Researcher: The binder covers a patch on a flavin reductase from an unclassified Sulfurihydrogenibium, made of a helix, nearby loops and a little strand. It is a 94-residue minibinder that meets this surface with its third and fourth helices.

The target sequence is: MNFLEKIPKPVALITVMENIMPCYNFIVLEEDPLLIGISVNTERFTHYLLNRSFDFGINFVDISHAGAINYTGRTTGEHTNKFYGTKLTKKPAKHIRSYLIEESILSLECTKKDKISFSEYTLFIGQVVNVESKNGEFKIPLAYDFRKYTYQSNEVIEF

The starting binder is: DEEEDIEELKEFLEEENFEEGVEFIKEKYEEYLEDEDADDDSFERLFKFFLYELLKKFMKSKSKSKKKRLDKLLDKLEKLYDEFKEAAKKRAKR

Backbone model:
């Protein structure tokens, strides 16, 4: 069947202006300057906004917000205020125009640098210009599919 | 000057004269092209100001006809920005 569903993936919430989209298609492309790619389906409203804007936020929330993550994936920001629907709190960013999510444990402020278009996806490339994080332990959401979430174990295997 | 240009764009936005605002941006782009010493950043700031204000209007609008009107204008601005980036690259020294 779909072998990709056997691989749990970290889930971030992408913010563009006031829109929110869940994404587990992100990758560090360069460490200095810090460049991150996010792969976004061309049919998503976020894709429309990313083509017409110059920045985006990458937000990681605790697993306790998995319901909000699921909600943002099942709704479109074109007709729905995602912050209202999730009860997540808009937070003004320091270096970009897109909002961040107040409940985030880690937020990356990214300026858009380039994109690579494929048939059904576009890889948007951003440079991280600011990082905001909170101290403490948190459980990063890992998705198996659109409806199943877990988080990282505290068991660490060292070599 | 940039302050006067922004105030004129604000007036276009307030009056919902969006097409006139786009034409104003196009005129400023032509001025940028004619002046080989023009600052890339000055035009870009003016462009981004107007673009984000139109995007805000688009996202807040509940009218399908207004969204369609704004979408056409946003598409024109996207194409203009692509032209600007190419022009700015050509001005960079090698």

Modeller: Every structure and effect here is computed rather than measured, and rests on how a prediction rates the interface. Each variant is compared with the working design, the best so far.

Researcher: Does L55E, in helix 3, leave the binder's affinity intact?

Modeller: No, predicted affinity drops sharply. Binder L55 rests against target M17 and R52, whereas with glutamate no reliable complex emerges. Burying a charge where leucine sat is probably too costly, even near an arginine.

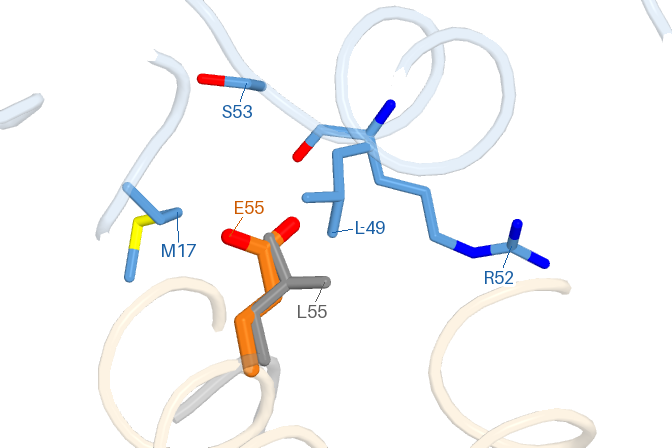
L55E beside target M17, L49, R52 and S53, with the old side chain gray, the new one orange and target residues blue. Only one of the repeated predictions is pictured each time, with dashes for its possible hydrogen bonds; the text counts only contacts that most of the models share.

Researcher: Does L74S, in helix 4, make it a weaker binder?

Modeller: Yes, it is predicted to be weaker. The leucine lies against target R52. Serine hydrogen-bonds to target Y48 and R52 instead, and binder K67 gains a bond to the backbone of target E78, but these apparently cannot replace the nonpolar contact.

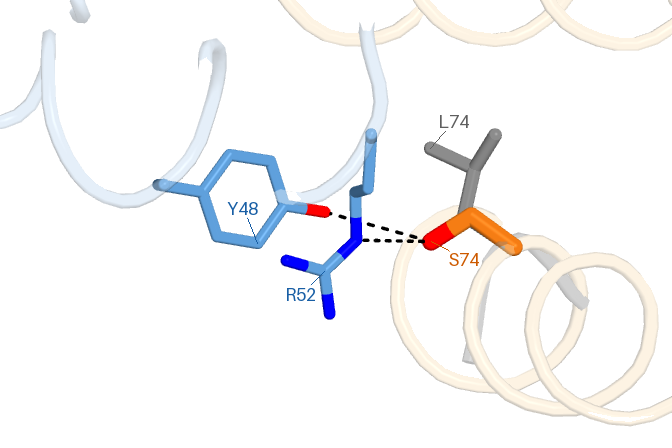
L74S with target Y48 and R52.

Researcher: Would L74R make the binder better?

Modeller: Probably not; it looks far worse, and the prediction finds no convincing placement. Arginine would put a positive charge against target R52. Taken with the serine result, this suggests the site prefers a nonpolar side chain.

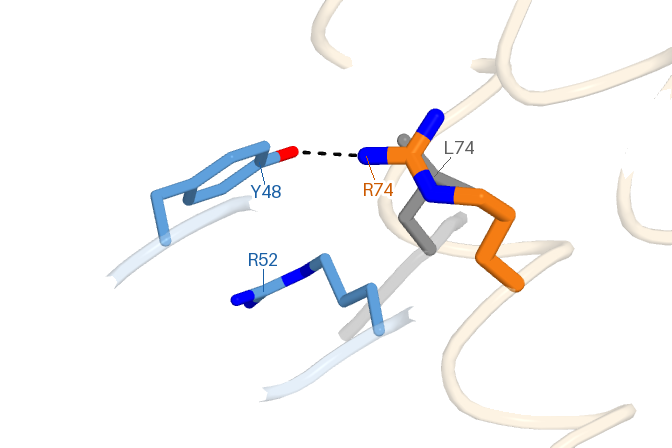
L74R with target Y48 and R52.

Researcher: Say what L51T, in helix 3, does to the interaction.

Modeller: It tightens the modelled interaction. Threonine keeps the leucine's contact with target F54, and binder F47 now reaches that ring too. The smaller side chain may let the two aromatics approach. L51T joins the working design.

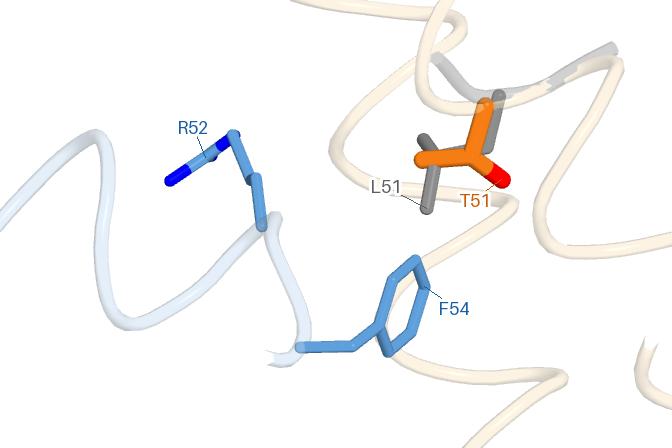
L51T with target R52 and F54.

Researcher: How does Y81F, in helix 4, affect recognition of the target?

Modeller: Predicted recognition looks essentially the same. Either ring sits against target F54, so the hydroxyl seems dispensable. The working design keeps tyrosine.

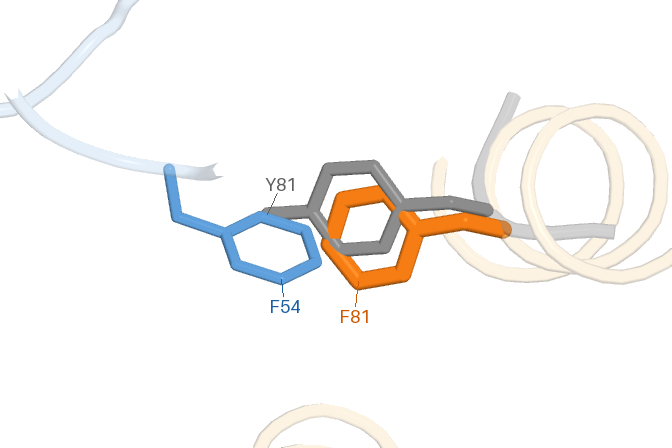
Y81F with target F54.

Researcher: In what direction, if any, would K67Y move binding?

Modeller: Predicted binding stays put. The lysine, in helix 4, only grazes target E78. Tyrosine hydrogen-bonds to it and lies against both it and target H79, while binder M59 picks up target E18. However, binder D71 loses its salt bridge to target R52, and binder L74 loses its contact there. Gains and losses may cancel, and the swap is not kept.

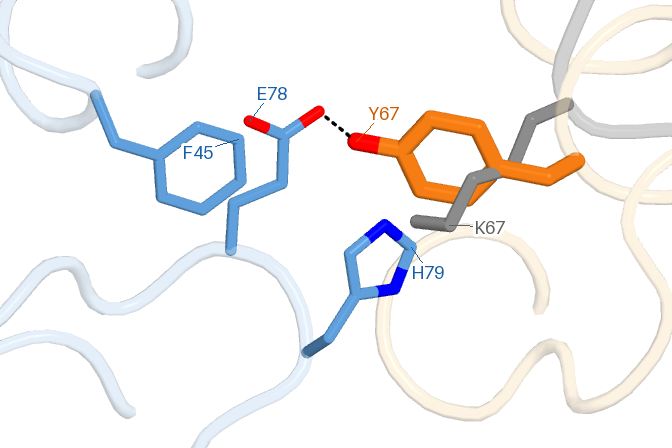
K67Y with target F45, E78 and H79.

Researcher: Does Y52A, in helix 3, leave affinity intact?

Modeller: Yes, computed affinity is about intact. Binder Y52 touches target M17, S53, F54 and R97, and hydrogen-bonds to D55 and the F54 backbone. Alanine merely brushes M17 and R97. The contacts do not explain why losing so much costs so little. Tyrosine stays.

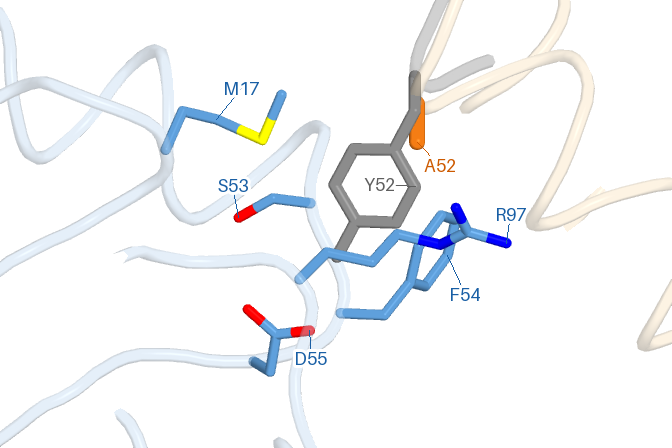
Y52A with target M17, S53, F54, D55 and R97.

Researcher: With T51 now in place, does L55E make it a weaker binder?

Modeller: Yes, much weaker by prediction. In this design the leucine nestles among target M17, L49, R52 and S53, and glutamate again leaves no dependable pose. That reinforces the inference that this largely greasy site rejects a carboxylate.

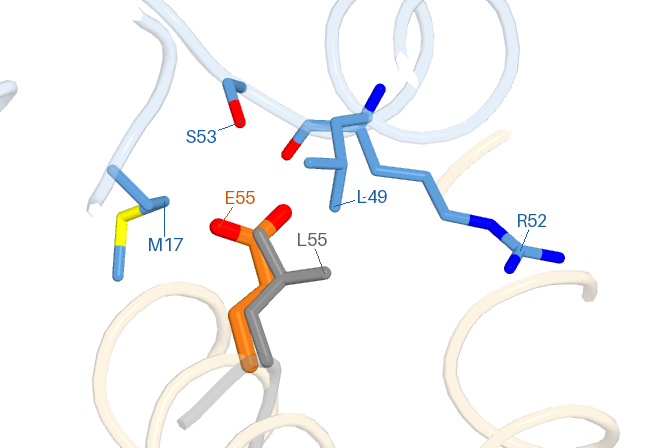
L55E with target M17, L49, R52 and S53.

Researcher: Would K56M, in helix 3, make the binder better?

Modeller: Probably not; it looks unchanged in the prediction. Both side chains lean on target M17, so lysine's carbon chain may be all that is needed. Elsewhere, binder E53 pairs with target R97 and binder M59 meets target E18, while binder D71 loses its bridge to target R52. Lysine is retained.

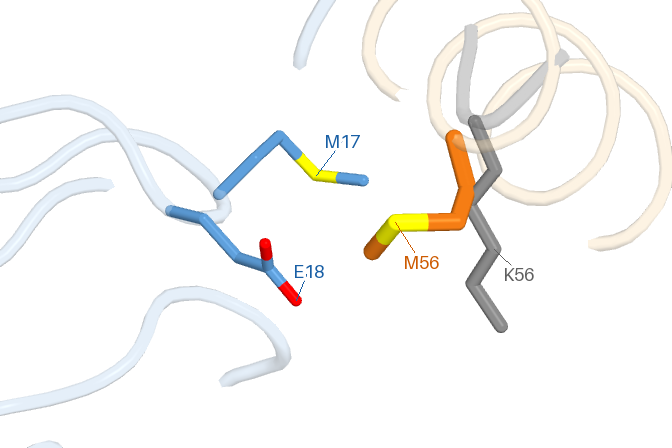
K56M with target M17 and E18.

Researcher: Say what E78M, in the binder's helix 4, does to the interaction.

Modeller: The predicted interaction tightens. Glutamate touches target N51 and forms a salt bridge with R52; methionine lies across R52 and F54. Covering the arginine's carbon chain and the neighbouring ring is plausibly worth more than that ion pair, especially as other binder acids lie near R52. The working design now carries L51T+E78M.

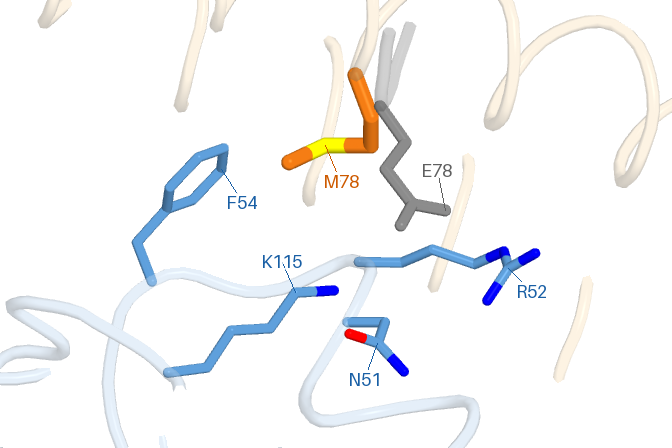
E78M with target N51, R52, F54 and K115.

Researcher: What is the effect of E14N on recognition?

Modeller: Recognition looks essentially the same in the model. This position is in helix 1, and neither residue makes lasting contact with the target. The swap is left out.

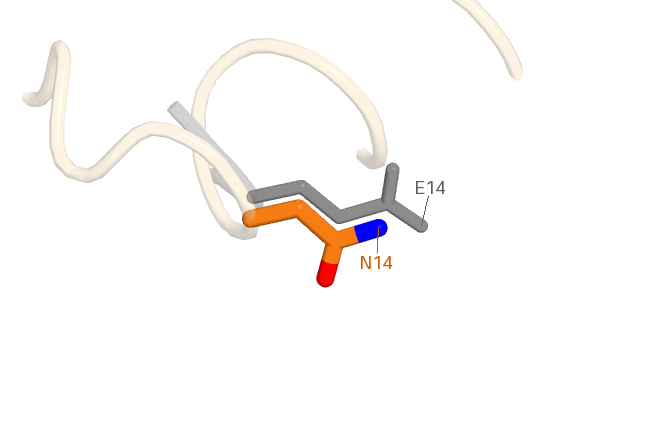
E14N, with no target residue close enough to be drawn.

Researcher: Which way, if any, would K56P move binding?

Modeller: Steeply downward, by prediction. The lysine touches target M17, and with proline no trustworthy complex forms. Since methionine is tolerated here, the likely cause is the backbone: proline lacks the amide hydrogen a helix needs, and could distort helix 3 right beside binder L55.

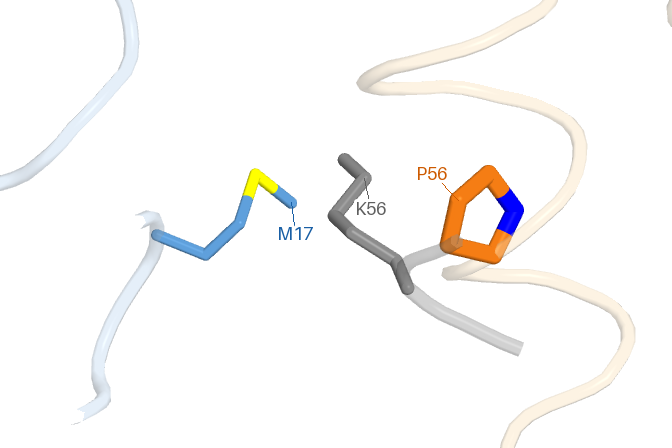
K56P laid onto the earlier design's pose, with target M17.

Researcher: Does D1S leave affinity intact?

Modeller: Yes, expected affinity holds. The binder's first residue sits in a loop, with no consistent target contact as either aspartate or serine. The working design stays as it is.

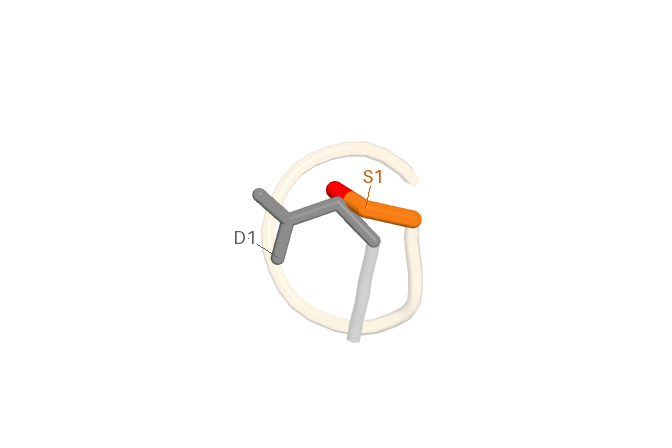
D1S, with no target residue near enough to be drawn.

Researcher: Does D75M, in helix 4, make it a weaker binder?

Modeller: Yes, the prediction is a weaker binder. Aspartate forms a salt bridge with target R52, which methionine hardly reaches. Unlike at binder position 78, the ion pair is surrendered with almost no packing in return, which probably accounts for the difference.

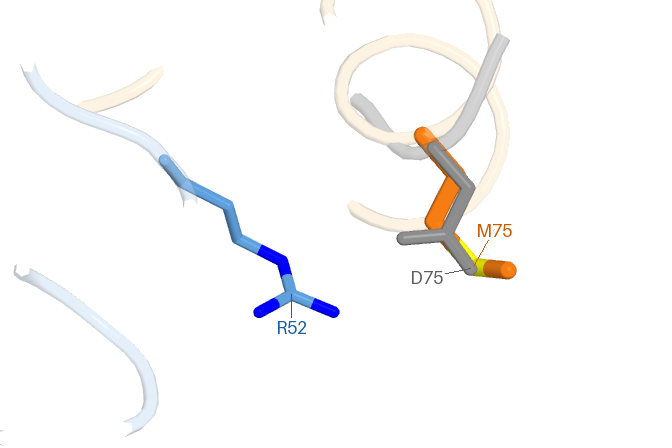
D75M with target R52.

Researcher: Would M78W make the binder better?

Modeller: Probably not; the modelled interface looks worse. Tryptophan keeps methionine's contacts with target R52 and F54, adds S53 and hydrogen-bonds to the R52 backbone. But binder Y52 loses touch with target S53. The rigid ring may crowd a spot that flexible methionine fits, though the contacts alone do not settle it.

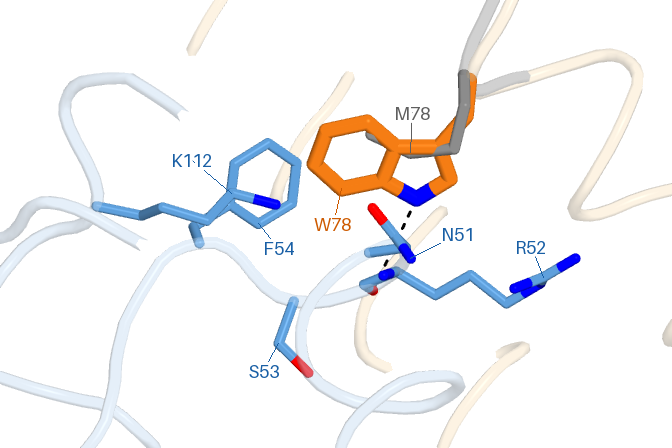
M78W with target N51, R52, S53, F54 and K112.

Researcher: Say what D71W, in helix 4, does to the interaction.

Modeller: It greatly loosens the predicted interaction. Aspartate lies against target Y48, hydrogen-bonds to it and forms a salt bridge with R52. Tryptophan keeps only the Y48 packing, while binder Y52 and L55 lose target S53 and L49, respectively. The bridge also disappears in K67Y and K56M without net harm, so the lost hydrogen bond and added bulk probably contribute.

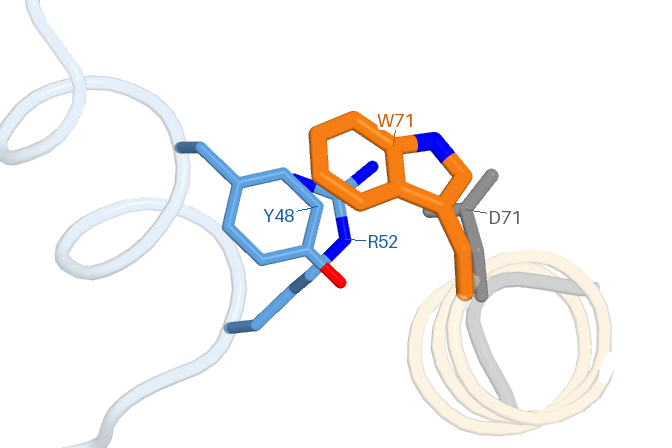
D71W with target Y48 and R52.

Researcher: How does E11K affect recognition?

Modeller: Predicted recognition is about the same. The charge reverses, but this helix 1 position has no steady partner on the target either way. The swap is not adopted.

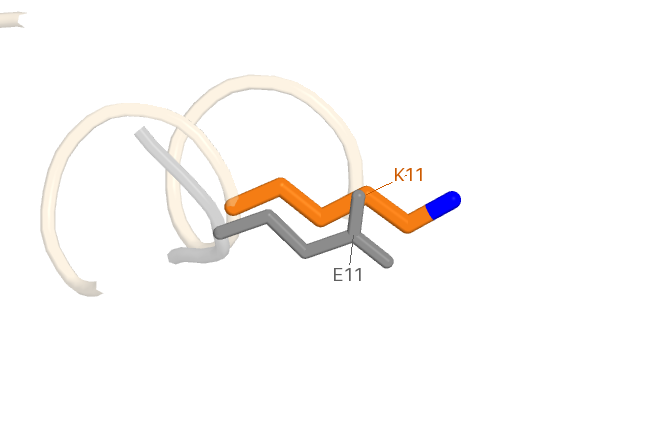
E11K, with no target residue close enough to be drawn.

Researcher: Which design comes out best overall?

Modeller: L51T+E78M, which is predicted to bind better than the start and has a confidently modelled interface.

Its sequence is: DEEEDIEELKEFLEEENFEEGVEFIKEKYEEYLEDEDADDDSFERLFKFFTYELLKKFMKSKSKSKKKRLDKLLDKLMKLYDEFKEAAKKRAKR

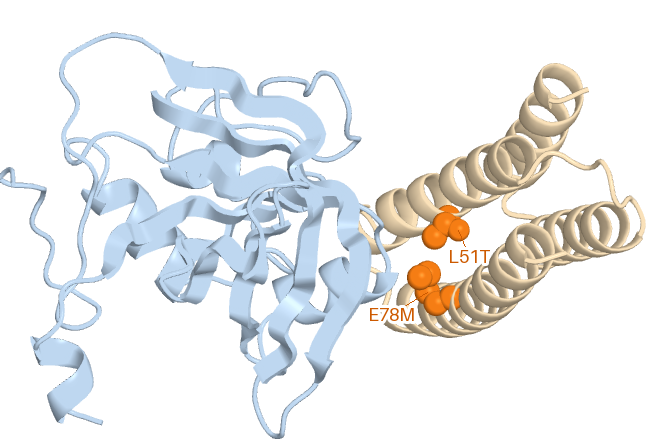
The final complex, with the target pale blue, the binder pale orange and the side chains that differ from the start as orange spheres.

Researcher: What does this target want from a binder?

Modeller: The predictions favor nonpolar cover for target M17, L49 and the carbon chain of R52, with acids placed to meet that arginine's charge. On the binder, that means leucine at 55 and 74 and aspartate at 71 and 75, with D71 also bonding to target Y48. Around target F54 they favor a small threonine at 51, flexible methionine at 78, and either tyrosine or phenylalanine at 81. Binder F58 and M59 cover the region around target F45, Y48 and L49, but are untested.

They disfavor glutamate at 55, serine or arginine at 74, methionine at 75, tryptophan at 71 or 78, and proline at 56 within helix 3. The swaps away from the interface change little, and extra contacts alone do not ensure better predicted binding.